# Reading a minibinder interface on a bacterial tetratricopeptide repeat protein

Target, a bacterial tetratricopeptide repeat protein: MSPGSRFRYDLFLPHPARQPGTVKRKTLSALAVSKQDHYNEGMELFAQDRLEEAIAAYQRALEDDPGYSDALHALAMTYAHQEKLDEAIEIGKRLIEVAPDDELAYTSLSIFYQQKGMIAEAEHIAAQARTLSWKRQLSDKKNSGDS

Starting minibinder, 73 residues: NEELREIIKEIIKLFRKTPSIDDKIKIFDIVEYLFKQIKEKIDDDDDDLLKLLYFLYFLYFVLKAFLKKELNQ

Folding the sequences together gives this model.
């Protein structure tokens, strides 16, 4: 007996989402591939010292996902490499908003402040990273010693 | 600045051409170690040390990103 030849597929189909007109993006899966491809393209351009083209690629990744922390981080570092420290700091602050537990995000921002000569701000950001690391160490010890 | 950017570019090029993943990991570990040593010794009045910190952190970041990509494949 050959099952499945007369399956009533329409009974299980969810109602299609009505879009008055799709402009650019086709699927969520295509968006995920697109942001990573743009980021990887940016990394490749960066390695060739084609910095403005790398920035444009990272920005395309961020159009697909404004919270893509890898692209934000690479964008900030690329601005800093160009000595565009105001831009690097602005993006570094957005990176911390998106990834508040990422110690490297704080390290990057602290270094941007140092490069700009803003030592007090650099120390403040570095202290936040140290506090985060300390809170995690305490949480790990509590969990280990709780038993 | 332009001299450091050229040096960074050449190091990245050599890193990417290194055929052994184990050798890439060794290179990354050396850069990470040097960065951490300089970070501990930072002095706000020493411009040369700050430039070295920037150079090492930048290398550390870039090499880490390429190494993660290669290890995820």
């Amino acid at each position: 007996m050959s099952p499945g030849s007369r399956f009533r597929y329409d009974l299980f189909l969810p109602h299609p989402a009505r879009q008055p007109g799709t402009v650019k993006r086709k699927t969520l899966s295509a968006l995920a591939v697109s942001k990573q491809d743009h980021y990887n393209e940016g990394m490749e351009l960066f390695a060739q010292d084609r910095l403005e083209e790398a920035i444009a690629a990272y920005q395309r990744a961020l159009e697909d996902d404004p919270g893509y922390s890898d692209a934000l981080h690479a964008l900030a570092m690329t601005y800093a490499h160009q000595e565009k420290l105001d831009e690097a700091i602005e993006i570094g602050k957005r990176l911390i908003e998106v990834a508040p537990d990422d110690e490297l995000a704080y390290t990057s921002l602290s270094i941007f402040y140092q490069q700009k000569g803003m030592i007090a701000e650099a120390e403040h950001i570095a202290a936040q990273a140290r506090t985060l690391s300390w809170k995690r160490q305490l949480s790990d010890k509590k969990n280990s010693g709780d038993s | 600045n332009e001299e450091l950017r050229e040096i960074i570019k050449e190091i990245i090029k050599l890193f990417r051409k290194t055929p052994s993943i184990d050798d890439k990991i060794k290179i990354f570990d050396i850069v990470e170690y040097l960065f951490k040593q300089i970070k501990e010794k930072i002095d706000d009045d020493d411009d040369d040390l700050l430039k070295l910190l920037y150079f090492l952190y930048f290398l550390y970041f870039v090499l880490k990103a390429f190494l993660k990509k290669e290890l995820n494949q």

The site was a largely helical surface, with the target's Met43, Phe46, Met77, Leu104 and Ile111 forming a hydrophobic stretch and its Glu44, Asp49 and Glu83 nearby. The binder laid helix 3 along that stretch, with helix 1 alongside.

Nothing here was measured: the structures are predictions, and every effect on binding is a computed judgment of the modelled interface. Each design was built on, and compared with, the best one so far, called the baseline. Swapped residues always belong to the binder, and the partners they touch belong to the target.

## 1. Phe58Asp and Phe66Leu

Phe58 rested against the target's Phe46, Met77 and His81, while Phe66 covered Met43 and Ala47. The calculation strongly disfavored this pair of swaps.

Asp58 only hydrogen-bonded to His81, and Leu66 kept Ala47 but lost Met43. Removing rings from a greasy surface and placing a carboxylate beside it probably cost more than the hydrogen bond repaid.

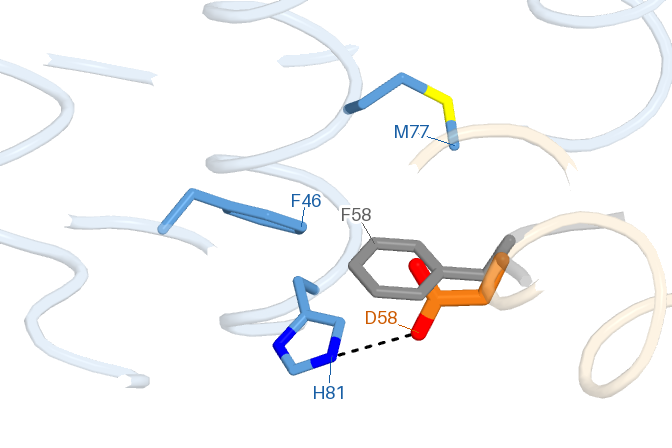
Phe58Asp beside target Phe46, Met77 and His81, with the old side chain gray, the new one orange and target residues blue. Each close-up shows one of several predicted models, with close polar atoms joined by dashes; the discussion ignores those that don't recur across predictions.

## 2. Asn1Asp and Lys39Arg

Asn1 hydrogen-bonded to the target's Glu83, and the binder's Lys39, on helix 2, grazed Thr107. Predicted binding was essentially unchanged, so the baseline stayed.

Asp1 gave up the hydrogen bond, while Arg39 brushed Thr107, Ser110 and Ala126. Both positions seemed too peripheral to matter much.

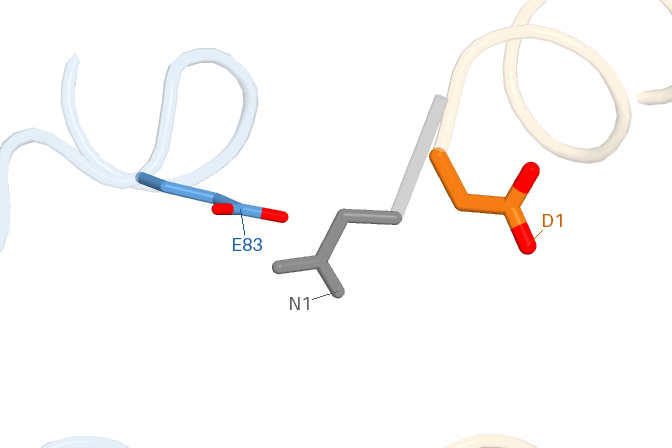
Asn1Asp near target Glu83.

## 3. Asp44Tyr and Val62Tyr

The binder's Asp44 sat in a loop close to the like-charged Glu123, and Val62 on helix 3 touched Phe46. Together the swaps were predicted to improve binding, and this design became the baseline.

Tyr44 lay against Ile119, Ala122 and Glu123, and Tyr62 spanned Met43, Phe46 and Met77. The binder's Arg5 also moved its salt bridge from Asp49 to Glu83, with Lys9 taking over Asp49. Relief of charge repulsion and wider hydrophobic coverage may both have helped; their shares were not separated.

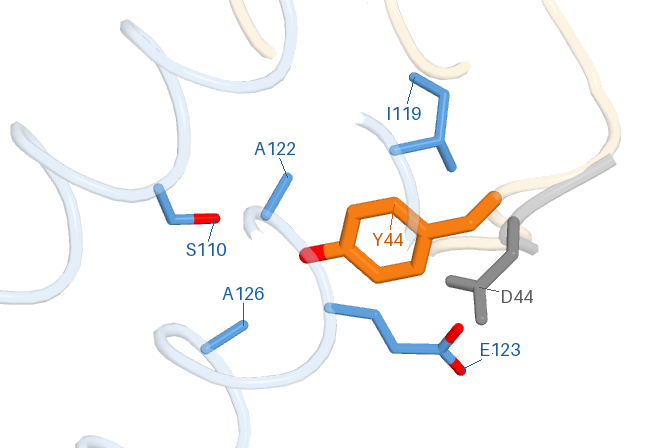
Asp44Tyr with target Ile119, Ala122 and Glu123, the old binder overlaid on the new pose.

## 4. Leu53Ile and Phe66Ile

Leu53 leaned on the target's Ile111, and Phe66 still covered Met43 and Ala47. The calculation disfavored the design by a wide margin.

No reliable binding arrangement emerged, so there were no new contacts to read. Isoleucine branches close to the backbone, which could have spoiled the fit at either helical position.

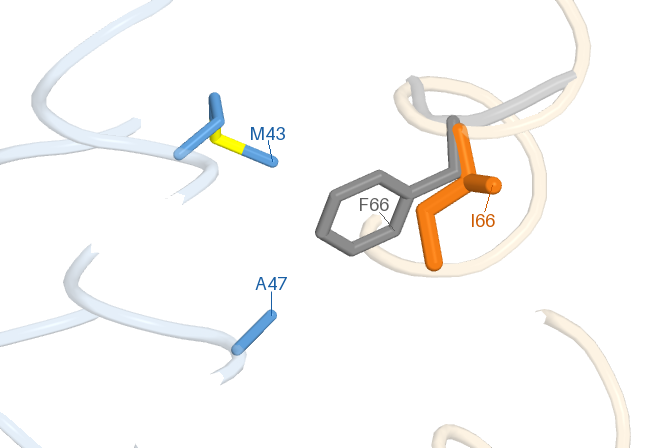
Phe66Ile near target Met43 and Ala47, the variant overlaid on the earlier pose.

## 5. Ile12Ala and Tyr57Glu

Ile12 only skimmed the target's Phe46. Tyr57 nestled among Met77, Thr107, Ser108 and Ile111, hydrogen-bonding to His73, Ser108 and the Leu104 backbone. These swaps were predicted to impair binding severely.

The binder could no longer be placed with confidence. Trading a well-enclosed ring for a charge was the likelier cause, although Ala12 might also have loosened the binder's own helices.

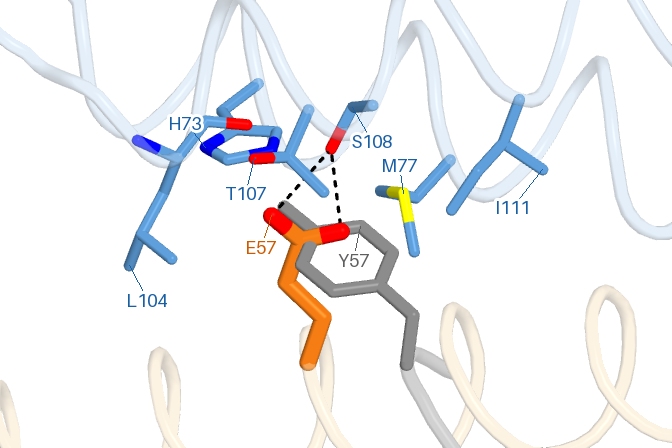
Tyr57Glu among target His73, Met77, Leu104, Ser108 and Ile111.

## 6. Arg16Lys and Phe35Tyr

Arg16 formed a salt bridge with the target's Glu44 and lay against Ala47, while Phe35 touched Thr107. Predicted binding was heavily impaired.

Lys16 kept the salt bridge but lost Ala47, and Tyr35 hardly reached Thr107. Elsewhere, the binder's Arg5 let go of Glu83 and its Tyr44 left Ala122. These modest losses did not fully explain so large a drop.

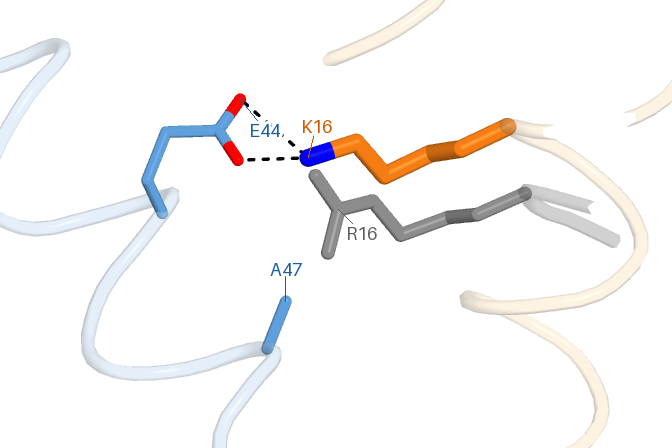
Arg16Lys beside target Glu44 and Ala47.

## 7. Lys51Tyr and Leu53Phe

Lys51 made glancing contact with the target's Gln114, and Leu53 sat against Ile111. The result was sharply disfavored by the calculation.

No dependable complex was found. A rigid ring may have been too bulky at position 53, which would fit a preference for leucine's shape after design 4, but Tyr51 could also have been responsible.

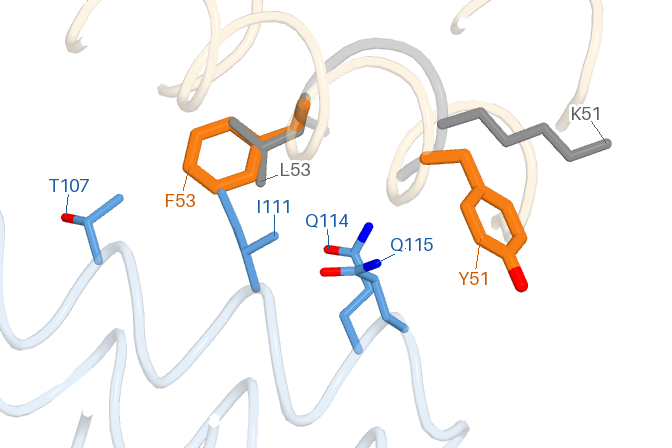
Leu53Phe and Lys51Tyr near target Ile111, Gln114 and Gln115, the variant overlaid on the earlier pose.

## 8. Tyr54Asn and Lys69Ile

Tyr54 rested on the target's Gln115, while Lys69 touched Asn40 and formed a salt bridge with Glu44. The calculation favored this design, and both swaps were carried into a new baseline.

Asn54 still met Gln115. Ile69 gave up the salt bridge but fitted against Tyr39, Asn40 and Met43, and the binder's Lys68 gained a salt bridge to Asp70. Extending nonpolar contact at this end of helix 3 plausibly outweighed the lost ion pair.

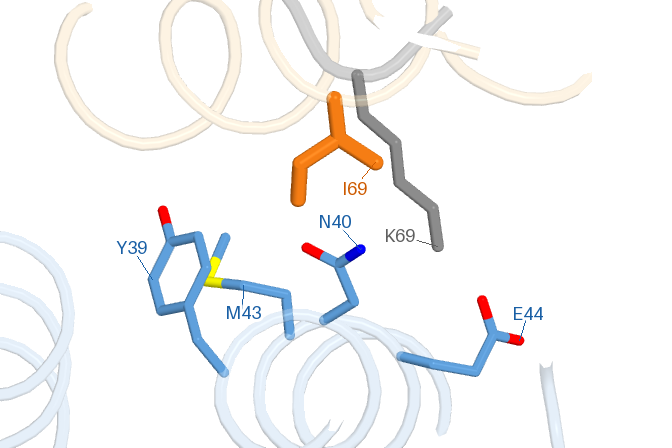
Lys69Ile with target Tyr39, Asn40, Met43 and Glu44.

## 9. Phe66Tyr and Ile69Val

Phe66 covered the target's Met43 and Ala47, and Ile69 met Tyr39, Asn40 and Met43. The pair was predicted to impair binding greatly.

Tyr66 added Phe46 and hydrogen bonds to the Met43 and Ala47 backbone, but the shorter Val69 only grazed Tyr39 and Asn40. The binder's Tyr62 also lost Met43, and Leu53 lost Ile111. The new hydrogen bonds apparently could not offset looser packing along the helix.

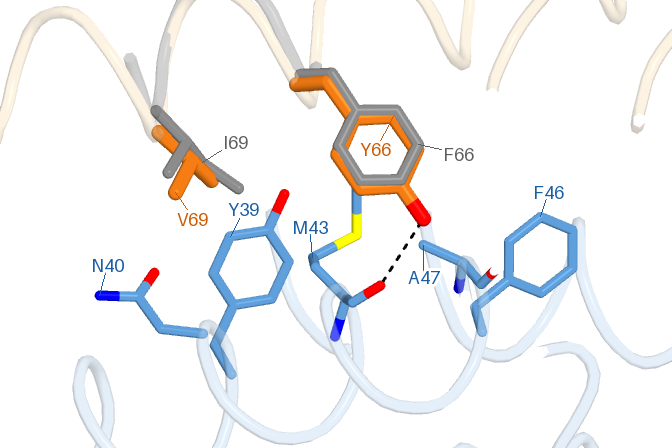
Phe66Tyr and Ile69Val beside target Tyr39, Asn40, Met43, Phe46 and Ala47.

## 10. Arg5Lys and Glu40Ile

Arg5 lay along the target's His81 and Glu83, hydrogen-bonding to the former's backbone and forming a salt bridge with the latter. The binder's Glu40 had no lasting partner. The calculation was indifferent, and neither swap was kept.

Lys5 reproduced arginine's interactions, as another long cation reasonably could, and Ile40 stayed out of the interface.

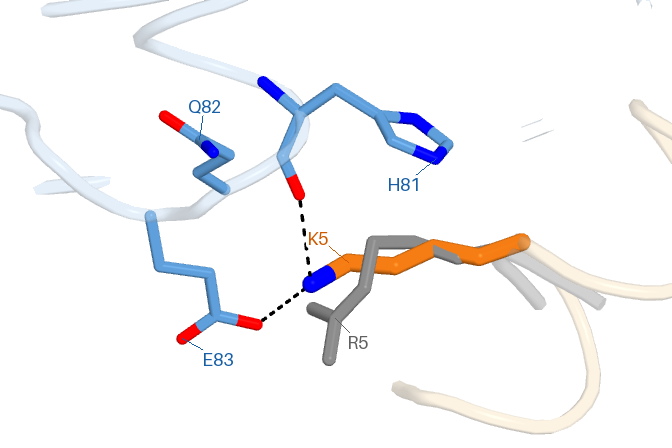
Arg5Lys beside target His81, Gln82 and Glu83.

## 11. Lys9Arg and Lys68Ser

Lys9 formed a salt bridge with the target's Asp49, and Lys68 with Asp70. This combination was strongly disfavored by the calculation.

The binder docked differently, with Arg9 now against Glu103, Leu104 and the like-charged Arg136, and Ser68 without a steady partner. The original salt bridges may have helped orient the binder, though the contacts did not reveal which swap displaced it.

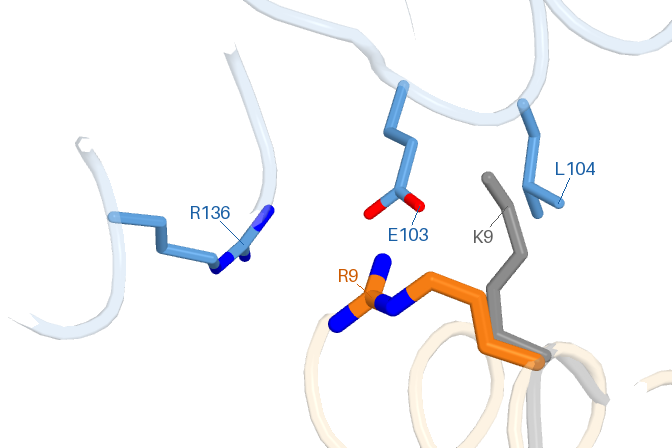
Lys9Arg near target Glu103, Leu104 and Arg136, the old binder overlaid on the new pose.

## 12. Arg5Lys and Asn54Tyr

Arg5 engaged the target's His81 and Glu83, and Asn54 touched Gln115. Predicted binding held about level, leaving the baseline in place.

Lys5 again kept the hydrogen bond and salt bridge, and Tyr54 met Gln115. Since restoring this tyrosine made little difference, the gain in design 8 probably came mainly from Ile69.

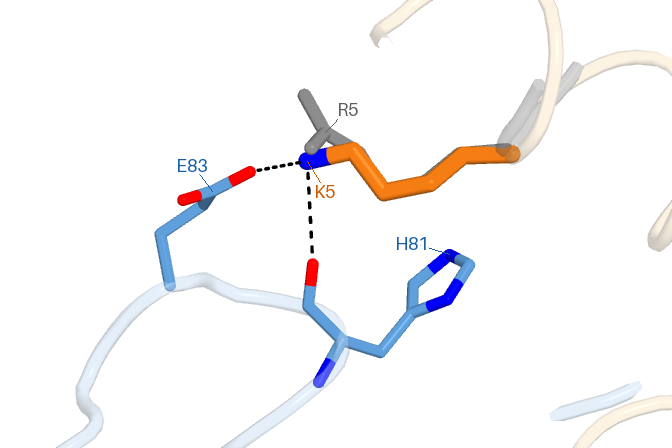
Arg5Lys with target His81 and Glu83.

## 13. Arg5Glu and Tyr62Phe

Arg5 was paired with the target's Glu83 and touched His81, while Tyr62 lay on Met43 and Phe46. The calculation neither favored nor disfavored the swaps, and they were not retained.

Glu5 still touched His81 but now faced a like charge at Glu83. Phe62 covered Met43, Phe46 and Met77. Unless the effects cancelled, both this salt bridge and the tyrosine hydroxyl were dispensable.

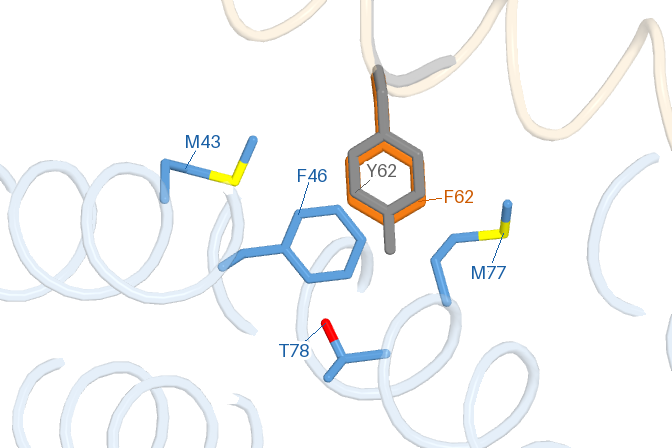
Tyr62Phe among target Met43, Phe46, Met77 and Thr78.

## 14. Tyr57Pro and Phe61Leu

Tyr57 filled the space by the target's Met77, Thr107 and Ile111, with hydrogen bonds to Ser108 and the Leu104 backbone. Phe61 sat against His73, Ala74 and Met77. A large impairment of binding was predicted.

The binder adopted another orientation, putting Pro57 on Met43 and Phe46, and Leu61 on Phe46, Met77 and His81. Losing these central rings probably removed its anchor, and proline may also have distorted helix 3.

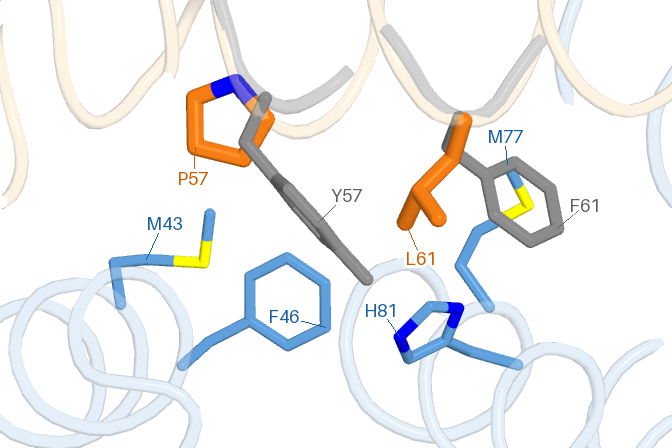
Tyr57Pro and Phe61Leu near target Met43, Phe46, Met77 and His81, the old binder overlaid on the new pose.

## 15. Tyr60Ile and Phe61His

Tyr60 covered the target's Leu104, and Phe61 touched His73, Ala74 and Met77. The calculation came down heavily against the design.

Its placement on the target was uncertain. Histidine is smaller and more polar than phenylalanine, so, like leucine before it, it may have filled this spot poorly. The loss of Tyr60 could have contributed too.

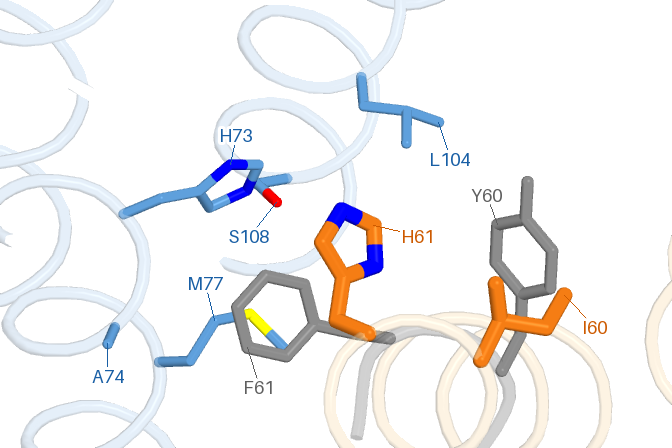
Phe61His and Tyr60Ile near target His73, Ala74, Met77 and Leu104, the variant overlaid on the earlier pose.

## 16. Arg5Glu and Phe66Val

Arg5 held the target's His81 and Glu83, and Phe66 lay over Met43 and Ala47. Binding was predicted to be much weaker.

No convincing complex formed in the model. Because Glu5 had been tolerated in design 13, suspicion fell on Val66, which likely could not cover the same surface as the ring.

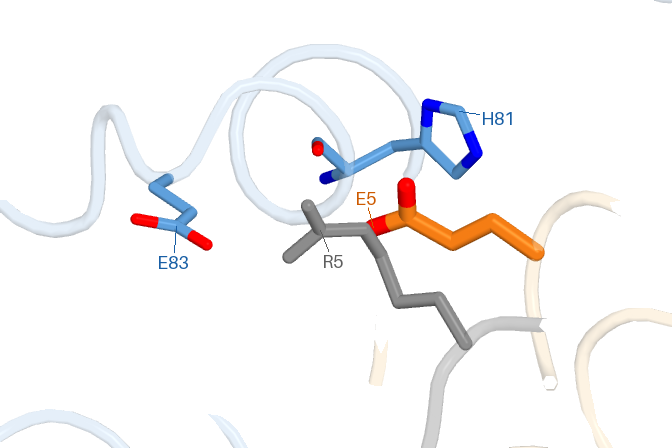
Arg5Glu beside target His81 and Glu83.

## 17. Asn54Glu and Lys64Phe

Asn54 touched the target's Gln115, and Lys64 just reached Leu104. The calculation saw no real difference, so the baseline stood.

Glu54 added a hydrogen bond to Gln115, and Phe64 met Leu11 and Phe12 near the target's N terminus. These extra contacts, presumably at the rim, brought no predicted benefit.

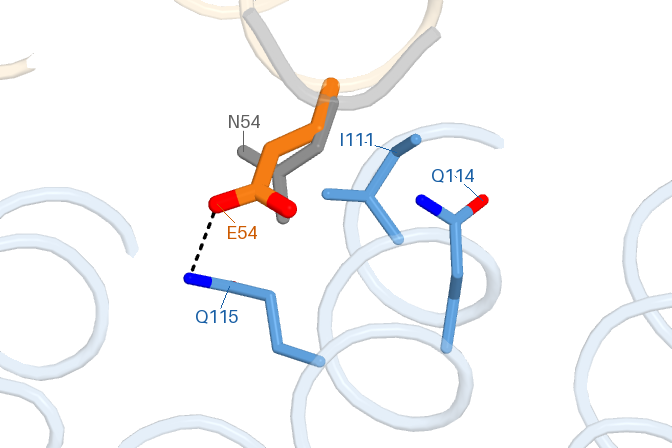
Asn54Glu near target Ile111, Gln114 and Gln115.

## 18. Leu50Phe and Ala65Trp

Leu50 touched the target's Gln114, also forming a backbone hydrogen bond with it, and Ala65 lightly brushed Tyr39 and Met43. The swaps were predicted to impair binding substantially.

Phe50 reached Ile111 and Gln114, while Trp65 spread over Tyr39, Asn40, Met43 and Glu44. The binder shifted, breaking the salt bridges from its Arg5 to Glu83 and its Lys9 to Asp49. The added bulk probably pushed it out of register.

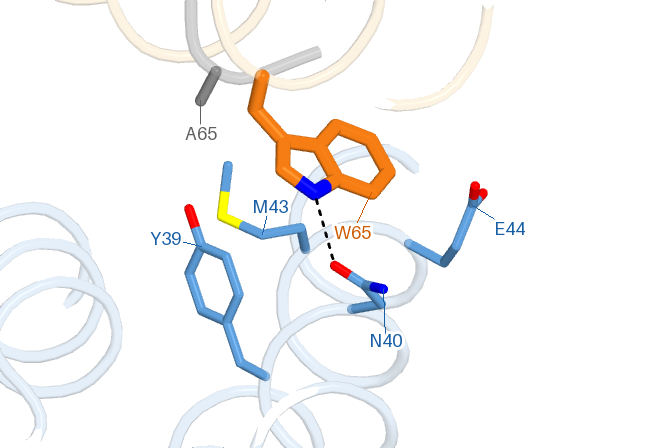
Ala65Trp against target Tyr39, Asn40, Met43 and Glu44.

## The best design and what the target wants

Design 8 was the best overall, carrying Asp44Tyr, Tyr54Asn, Val62Tyr and Lys69Ile. It was strongly favored over the start by the calculation, and its interface was predicted with confidence.

Final sequence: NEELREIIKEIIKLFRKTPSIDDKIKIFDIVEYLFKQIKEKIDYDDDDLLKLLNFLYFLYFYLKAFLKIELNQ

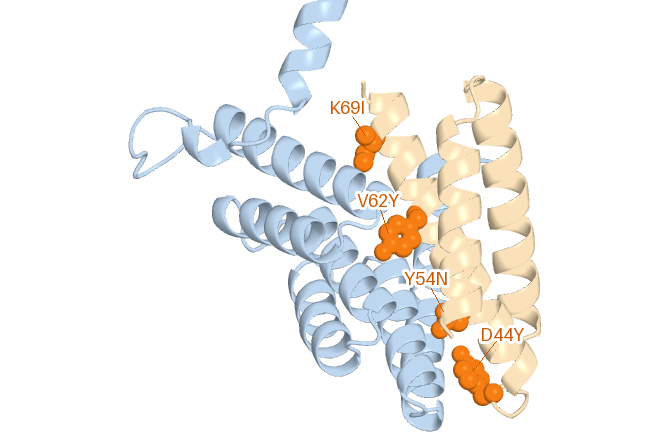
The final complex, with the target pale blue, the binder pale orange and side chains that differ from the start as orange spheres.

Swaps came in pairs, so single-position preferences are inferences. The predictions favored an aromatic face on the binder's helix 3: Tyr57 beside the target's Ser108 and Ile111, Phe58 and Phe61 around Met77, Tyr60 on Leu104, tyrosine or phenylalanine at 62 over Phe46, and Phe66 on Met43 and Ala47. Every design that replaced Phe66 fared far worse, even with tyrosine.

Around that face, they favored Leu53 against Ile111, Ile69 against Tyr39 and Met43, and the loop's Tyr44 in place of an acid near Glu123. The binder's Lys9, Arg16 and Lys68 suited the target's Asp49, Glu44 and Asp70 and looked worth keeping, whereas binder positions 1, 5, 39, 40, 54 and 64 tolerated the changes tried in at least one design.

The predictions argued against acids or proline in the aromatic face, smaller side chains at 61, 66 or 69, and extra bulk at 50 and 65 together. Added contacts did not pay when the existing packing was disturbed.